# Shaping a nanobody against a streptococcal helix-turn-helix protein

The target is a DNA-binding helix-turn-helix protein from Streptococcus.

Target sequence: MNRLQELRKKNGDTQKTLAELLGVSEMTISRWEKETELKIKYEYLQKLAEHFKVSIGQLLGITNYEIENTSDNTHEDIDHKRFSKGLDKIFSLTGYTSQEELISSLTQSLNPEKFAENFISENSSLTQEELHERYSEAVEQQVQQILGELSILSIALSYLNDEASELLTIFFFLSDDEREKLLEIARVFSQNK

Starting nanobody, numbered sequentially along the chain: QVQLVETGGGLVQAGGSLRLSCVASGGTVRILDGGWFRQAPGKERDFVAGIFWNGGITYYQDSVKGRFTISRDNAKNTVYLQMNSLKPEDTAVYYCKALVLDYSGFTVVPGVWGRGTLVTVSS

Predicted structure:
């Protein structure tokens, strides 16, 4: 479970306060607090961590305060090192040479047909302008989710050994069908233990 | 800072054609979804056409359907509006609006507007 709601309440903030800080809706904050994993873009993670005076790892609940506090006086410095280390692993394992290349590949691989099917059927009474506007909002949300997932992967890889990092990176870049096949194999191995 | 720049406006006689272009600039950015709006003198800004980032789904205001075509060239980071069979009532300032991906910031910037380009259609 992510720590967004816990940290918000400890800091005395309302969902409105955080929404204004980030330039998002209160409904967006409410939705993020209910998610098991906080999969949001790095800019938001950085602003929230800075606001709560914690590291991104502490915000996500994947590290403890004692480890983060022993090496540096600023949580921002720790977050940049972890993120940079994780990105370096991604570039090394995938062969991408820039953030632009990496993000372009991920956003070009979106399946807009599946993405649109439920949206269009639920919104069939809208005008052409309303359809375009609502679809643009849905695209924004899906891209933000992908950027958030990439950010979380980068941080997580910074804590993992090389084998775990390779496996997670490969899995992250597989298609849905390839992921399911890989999991089928992995389940067989785990059952033999 | 992300900016959109419209070009291609001008004076044209009724029945003529113009092609508008909208280019995103401001570093390492890309247009995800794009749209064209117009504002005639003394009127509210009105939707003209929209295009999704995959290029396969387009939307048009009824008054321009069949005469205007929205398209995009992702390699040039550009959204186009081809305007054919122009009428005096098409006279307006045309604005590009886009959802823009900023690679350097790992962020998506909604509601980015251009400064507009004037289209005047004479009778």
């Amino acid at each position: 479970m992510n720590r967004l709601q816990e940290l918000r309440k400890k800091n005395g903030d309302t969902q409105k306060t955080l929404a204004e800080l980030l330039g998002v809706s209160e409904m967006t904050i409410s939705r993020w607090e209910k998610e098991t994993e906080l999969k949001i873009k790095y800019e938001y993670l950085q602003k929230l961590a800075e606001h709560f005076k914690v590291s991104i790892g502490q915000l996500l609940g994947i590290t403890n305060y004692e480890i983060e506090n022993t090496s540096d006086n600023t949580h921002e410095d720790i977050d940049h090192k972890r993120f940079s280390k994780g990105l370096d692993k991604i570039f090394s394992l995938t062969g991408y040479t820039s953030q632009e290349e990496l993000i372009s590949s991920l956003t070009q691989s979106l399946n807009p047909e599946k993405f649109a099917e439920n949206f269009i059927s639920e919104n069939s009474s809208l005008t052409q302008e309303e359809l375009h506007e609502r679809y643009s909002e849905a695209v924004e949300q899906q891209v933000q989710q992908i950027l958030g997932e990439l950010s979380i992967l980068s941080i997580a890889l910074s804590y993992l050994n090389d084998e775990a990092s390779e496996l997670l990176t490969i899995f992250f870049f597989l298609s849905d069908d390839e992921r399911e096949k890989l999991l089928e194999i992995a389940r067989v191995f785990s059952q033999n233990k | 800072q992300v900016q959109l720049v419209e070009t291609g406006g001008g004076l044209v006689q009724a029945g003529g054609s113009l092609r508008l272009s909208c280019v995103a600039s401001g570093g390492t950015v890309r247009i995800l979804d794009g749209g064209w709006f117009r504002q005639a003198p003394g009127k509210e800004r009105d939707f003209v056409a929209g295009i999704f980032w995959n290029g396969g789904i387009t939307y048009y205001q009824d008054s321009v359907k069949g005469r205007f075509t929205i398209s995009r060239d992702n390699a040039k980071n550009t959204v186009y509006l081809q305007m054919n069979s122009l009428k005096p009532e098409d006279t307006a300032v045309y604005y590009c609006k886009a959802l823009v991906l900023d690679y350097s910031g790992f962020t998506v910037v909604p509601g980015v507007w251009g400064r507009g380009t004037l289209v005047t259609v004479s009778s």

Every structure and binding outcome here comes from computation rather than experiment.

## 1. D33L and L101R

The starting nanobody is our first template, the best design so far. This variant mutates its Asp33 in CDR1, which rests against target Ser136, and its Leu101 in CDR3, which contacts target Ile103.

The model suggests that D33L with L101R leaves affinity far lower than before. No reliable binding pose emerges. Placing a charge beside nonpolar Ile103 could be costly, but we cannot separate the two mutations.

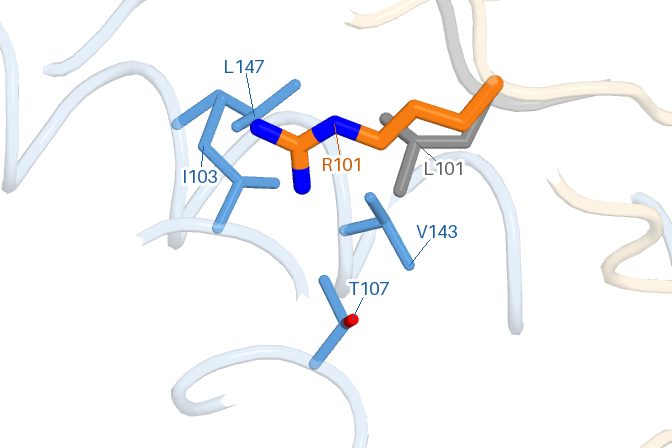
L101R is overlaid on the template's pose near target Ile103, Val143 and Leu147, with the old side chain gray, the new one orange and target residues blue. Only one of the repeated predictions is pictured each time, with dashes for its possible hydrogen bonds; some don't hold up in repeat predictions, and the text doesn't count them.

## 2. R30L and G50Q

Binder Arg30 in CDR1 forms a salt bridge with target Glu100, while Gly50 in CDR2 only grazes target His132.

The thing to know about R30L with G50Q is that the pair weakens the predicted interaction. Gln50 hydrogen-bonds to target His132 and Ser136, but Leu30 finds no stable partner, and binder Asp33, Phe47 and Tyr59 lose contacts. Either the missing salt bridge or crowding around Gln50 could be responsible.

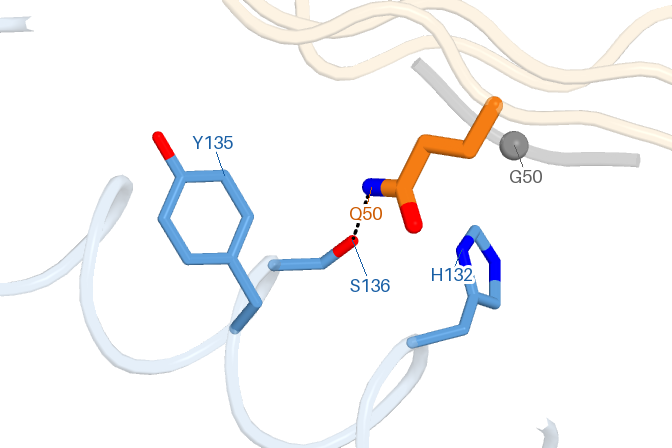
G50Q is shown with target His132, Tyr135 and Ser136.

## 3. D33N

Binder Asp33, lying against target Ser136, becomes asparagine, trading a carboxylate for a neutral amide of similar size.

With the template as the baseline, D33N raises predicted affinity. Asn33 keeps the Ser136 contact, adds a hydrogen bond to it and reaches target Tyr135. The amide can donate hydrogen bonds, and shedding a negative charge probably helps beside this glutamate-rich helix. The variant becomes the template.

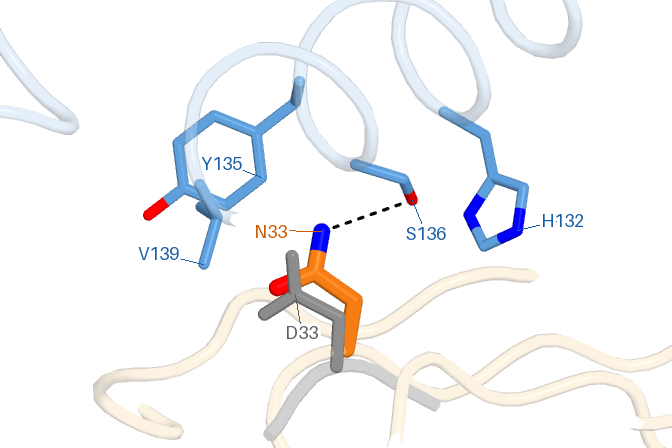
D33N is shown with target His132, Tyr135, Ser136 and Val139.

## 4. L101V

Binder Leu101, the CDR3 residue against target Ile103, is shortened to valine.

The model suggests that L101V leaves affinity lower than before. Val101 only brushes target Ile103 and Val143. Valine is still hydrophobic, so the likely problem is reach: it branches nearer the backbone and fills less of this nonpolar patch.

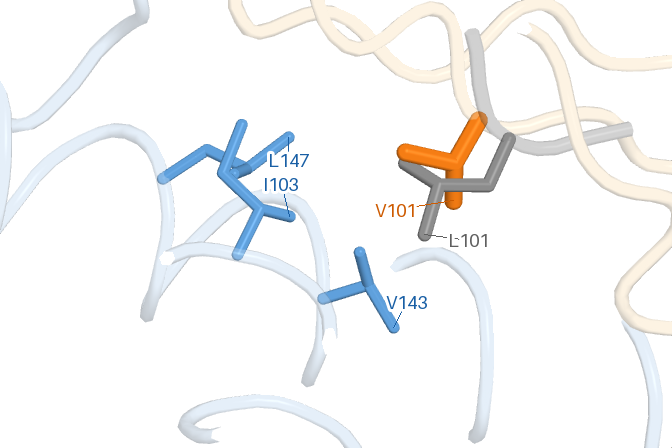
L101V is shown with target Ile103, Val143 and Leu147.

## 5. T107Y

Binder Thr107 in CDR3, which hydrogen-bonds to Lys41 in a target loop, becomes tyrosine.

The thing to know about T107Y is that it weakens the modelled interaction. Tyr107 loses that bond and makes only glancing contact with target Gln144 and Leu147. Both side chains carry a hydroxyl, but tyrosine presumably holds it too far out to serve the same partner.

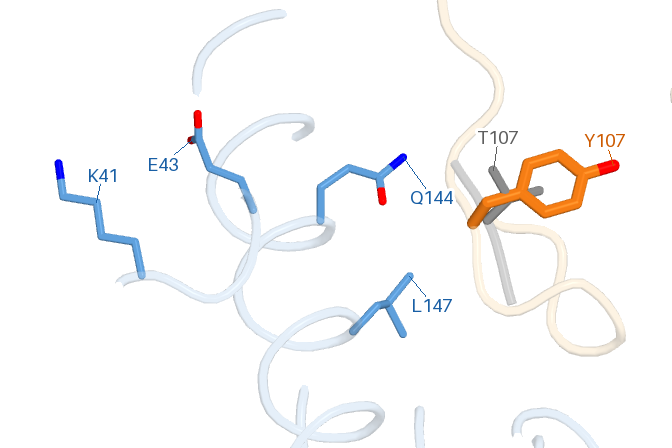
T107Y is shown with target Lys41, Glu43, Gln144 and Leu147.

## 6. N33K

Lysine replaces binder Asn33, which contacts target Tyr135 and hydrogen-bonds to Ser136.

Relative to the template, N33K lowers predicted affinity sharply. The nanobody can no longer be placed with confidence, so there are no contacts to interpret. A positive charge may look attractive near an acidic helix, but this site seems to prefer a short, neutral, polar group.

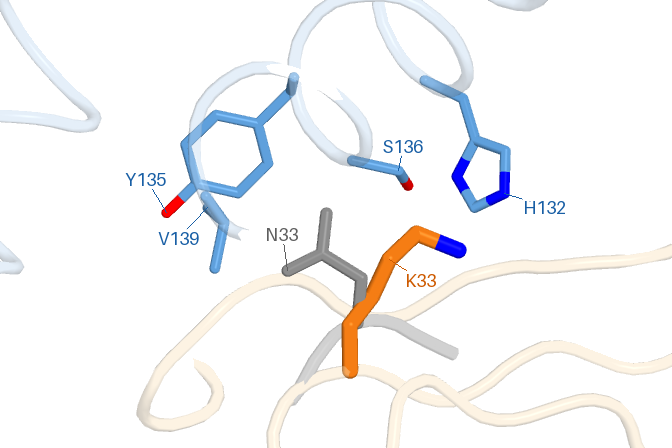
N33K is shown with target His132, Tyr135, Ser136 and Val139.

## 7. Y103N

Binder Tyr103 in CDR3 lies against target Glu100 and Ile103 and hydrogen-bonds to Ser104. Here it becomes asparagine.

The model suggests that Y103N leaves affinity much lower, with no dependable pose. Asparagine can form hydrogen bonds, but it probably lacks both the length to reach Ser104 and the broad surface to cover Ile103.

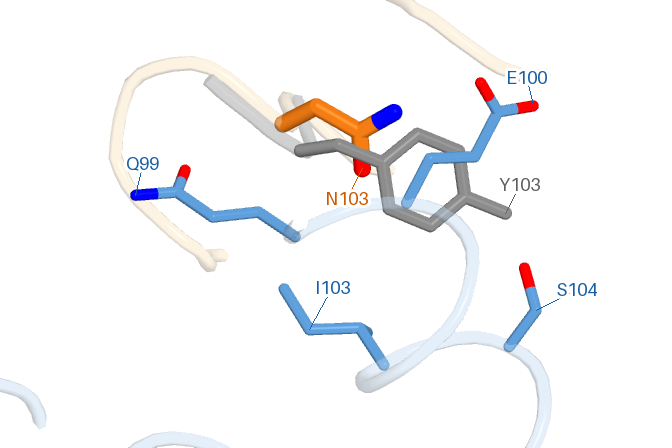
Y103N is overlaid on the template's pose beside target Gln99, Glu100, Ile103 and Ser104.

## 8. L32F and Y103D

Binder Leu32 in CDR1, which contacts target Val139, becomes phenylalanine. Binder Tyr103, beside target Glu100, Ile103 and Ser104, becomes aspartate.

The thing to know about this pair is that it greatly weakens the predicted interaction. The binding arrangement is again uncertain. Losing the tyrosine ring could be enough, and Glu100 may repel aspartate, so we learn little about Phe32 itself.

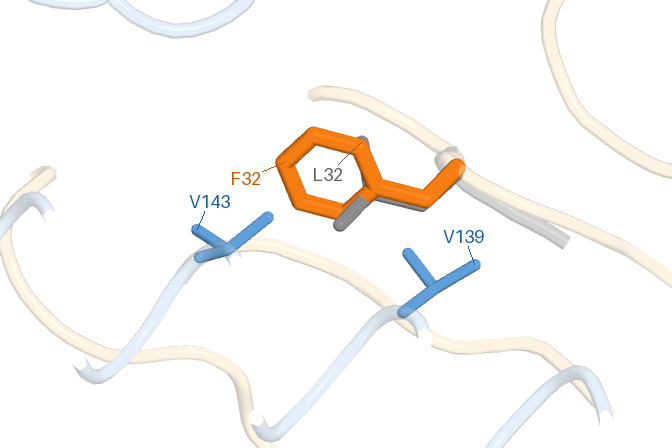
L32F is overlaid on the template's pose beside target Val139 and Val143.

## 9. I57W and L101V

Binder Ile57 in CDR2, touching target Ile120, grows to tryptophan, while Leu101, touching target Ile103, shrinks to valine.

With the template as the baseline, the pair lowers computed affinity by a wide margin. Trp57 contacts target Ala116 and Ile120, whereas Val101 hardly reaches Ile103 and Leu147. L101V alone costs less, which suggests that tryptophan adds a penalty in this combination, although its contacts do not show why.

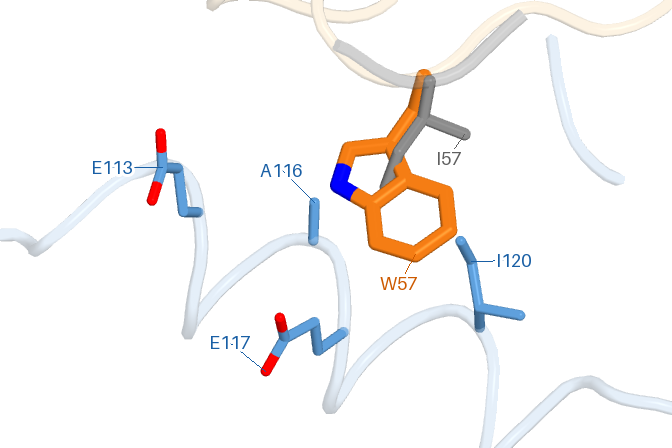
I57W is shown with target Glu113, Ala116, Glu117 and Ile120.

## 10. G35L

Binder Gly35 in CDR1 makes only faint contact with target His132. This mutation gives it a leucine side chain.

The model suggests that G35L leaves affinity lower than before. Leu35 now rests against His132, but binder Tyr59 loses its hydrogen bond to that histidine, and framework Phe47 loses contact with target Gln128. The added bulk appears to disturb neighbors that are already well placed.

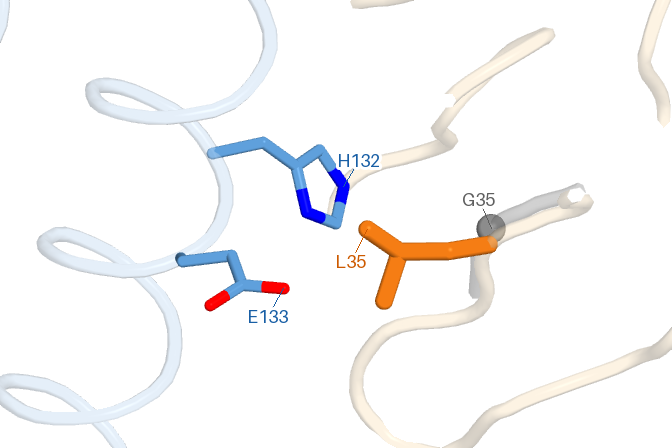
G35L is shown with target His132 and Glu133.

## 11. Y103H and F106S

Two CDR3 aromatics change together. Binder Tyr103 engages target Glu100, Ile103 and Ser104, while Phe106 sits in a hydrophobic cluster of target Phe83, Ile103, Leu147 and Leu150.

The thing to know about Y103H with F106S is that the modelled interaction weakens drastically, leaving no trustworthy pose. Small, polar serine would leave the cluster uncovered, and histidine may not match tyrosine's reach. Neither effect is isolated here.

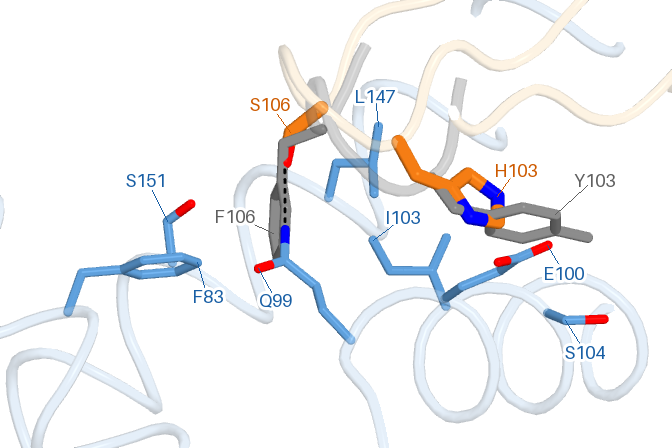
F106S and Y103H are shown with target residues including Phe83, Glu100, Ile103, Ser104 and Leu147.

## 12. G50H

Binder Gly50, just within reach of target His132, becomes histidine.

Against the template, G50H lowers expected affinity. His50 contacts and hydrogen-bonds to His132, but binder Tyr59 loses both kinds of interaction with that residue. Tyr59 also loses a contact in the variant containing G50Q, so a side chain here probably competes with it for space.

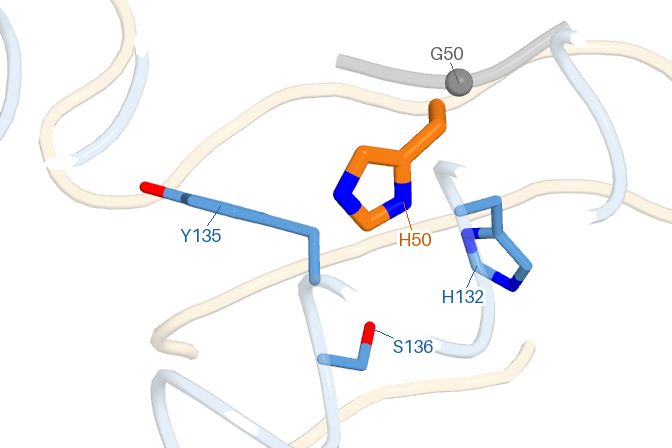
G50H is shown with target His132, Tyr135 and Ser136.

## 13. W53E and I57F

Both mutations lie in CDR2. Binder Trp53 spreads across target Thr107, Leu110, Pro112, Val139 and Val143, and binder Ile57 contacts target Ile120.

The model suggests that W53E with I57F leaves affinity higher than before. Phe57 covers target Ala116, Glu117 and Ile120, while Glu53 only skims Gln108, Pro112 and Val139. New hydrogen bonds join binder Asn33 to the backbone of target His132, and the backbone of binder Tyr103 to target Gln99.

The phenyl ring may fit the helix well, or removing tryptophan may let the loops settle, so neither mutation gets sole credit. Both join D33N in the template.

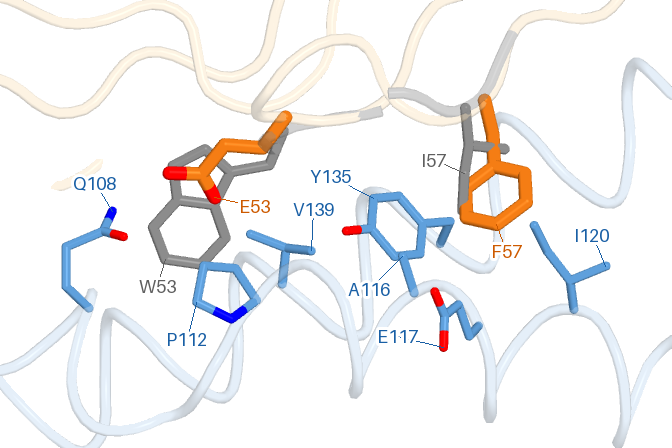
W53E and I57F are shown with target residues including Gln108, Pro112, Ala116, Glu117, Ile120 and Val139.

## 14. F57I and L99A

Binder Phe57, on target Ala116, Glu117 and Ile120, reverts to isoleucine. Leu99 in CDR3, spanning target Ser136, Val139 and Glu140, becomes alanine.

The thing to know about this pair is that it weakens the predicted interaction. Ile57 loses Glu117, Ala99 retains only Glu140, and binder Asn33 loses its links to target His132 and Tyr135. Reduced packing at either position could explain the result, so this is not a clean test of Phe57.

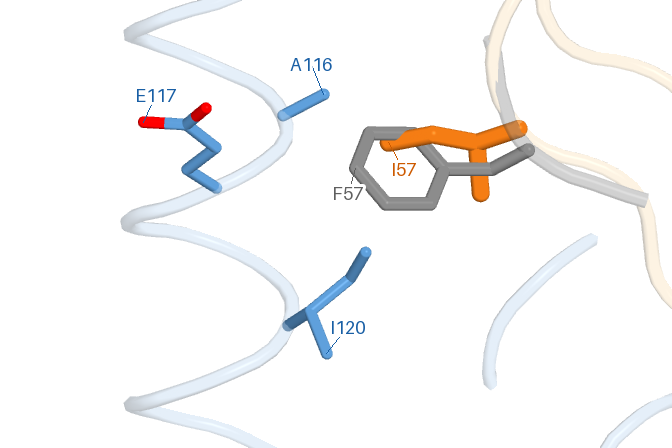
F57I is shown with target Ala116, Glu117 and Ile120.

## 15. G35I

Binder Gly35, at the edge of target His132, now becomes isoleucine.

With the template as the baseline, G35I lowers predicted affinity. Ile35 meets His132, but binder Phe47 loses contact with that histidine and Asn33 loses its bond to the histidine's backbone. As with leucine, filling this space seems to cost more than it gains.

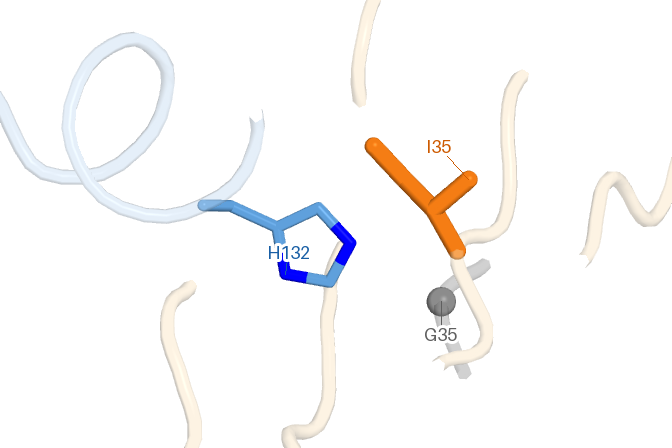
G35I is shown with target His132.

## 16. F52M

Binder Phe52 in CDR2 contacts target Ala116, Ile120, Leu131 and Tyr135. Methionine replaces its ring with a flexible nonpolar chain.

The model suggests that F52M leaves affinity about where it was. Met52 keeps Ile120 and Tyr135, and binder Asn33 gains a hydrogen bond to target His132, perhaps offsetting the lost packing. An aromatic ring seems dispensable here, but with no clear gain the template keeps Phe52.

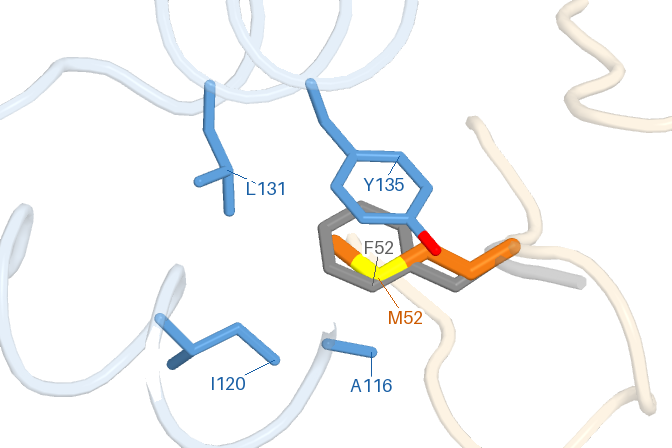
F52M is shown with target Ala116, Ile120, Leu131 and Tyr135.

## What this target wants from a binder

The best design is variant 13, which carries D33N, W53E and I57F. It has a confidently modelled interface and is predicted to bind far better than the starting nanobody.

Final sequence: QVQLVETGGGLVQAGGSLRLSCVASGGTVRILNGGWFRQAPGKERDFVAGIFENGGFTYYQDSVKGRFTISRDNAKNTVYLQMNSLKPEDTAVYYCKALVLDYSGFTVVPGVWGRGTLVTVSS

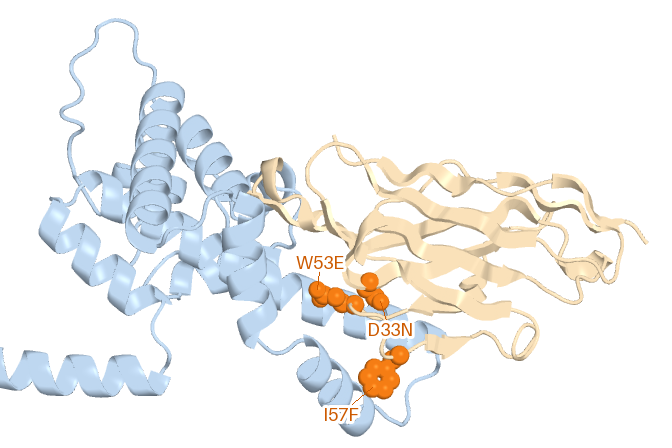
The final complex is shown with the target pale blue, the binder pale orange and side chains that differ from the start as orange spheres.

In CDR3, the predictions favor substantial nonpolar and aromatic side chains: Leu101 on target Ile103, and Tyr103 covering that same residue while bonding to Ser104. Binder Phe106 in the cluster around target Phe83, and Leu99 against target Val139, also appear valuable, though each is tested only in a double mutant. Binder Thr107 supplies a short polar partner for target Lys41.

In CDR1 and CDR2, the predictions favor a small neutral amide at binder position 33, bonding to target Ser136 and His132. Position 52 accepts phenylalanine or methionine against target Ile120 and Tyr135, and Phe57 is favored together with Glu53.

The predictions argue against a charge at binder position 33, shorter side chains at 101 or 103, and a large ring at 107. They also favor leaving Gly35 and Gly50 alone: binder Asn33, Phe47 and Tyr59 already surround target His132, and added bulk there makes new contacts at the expense of existing ones.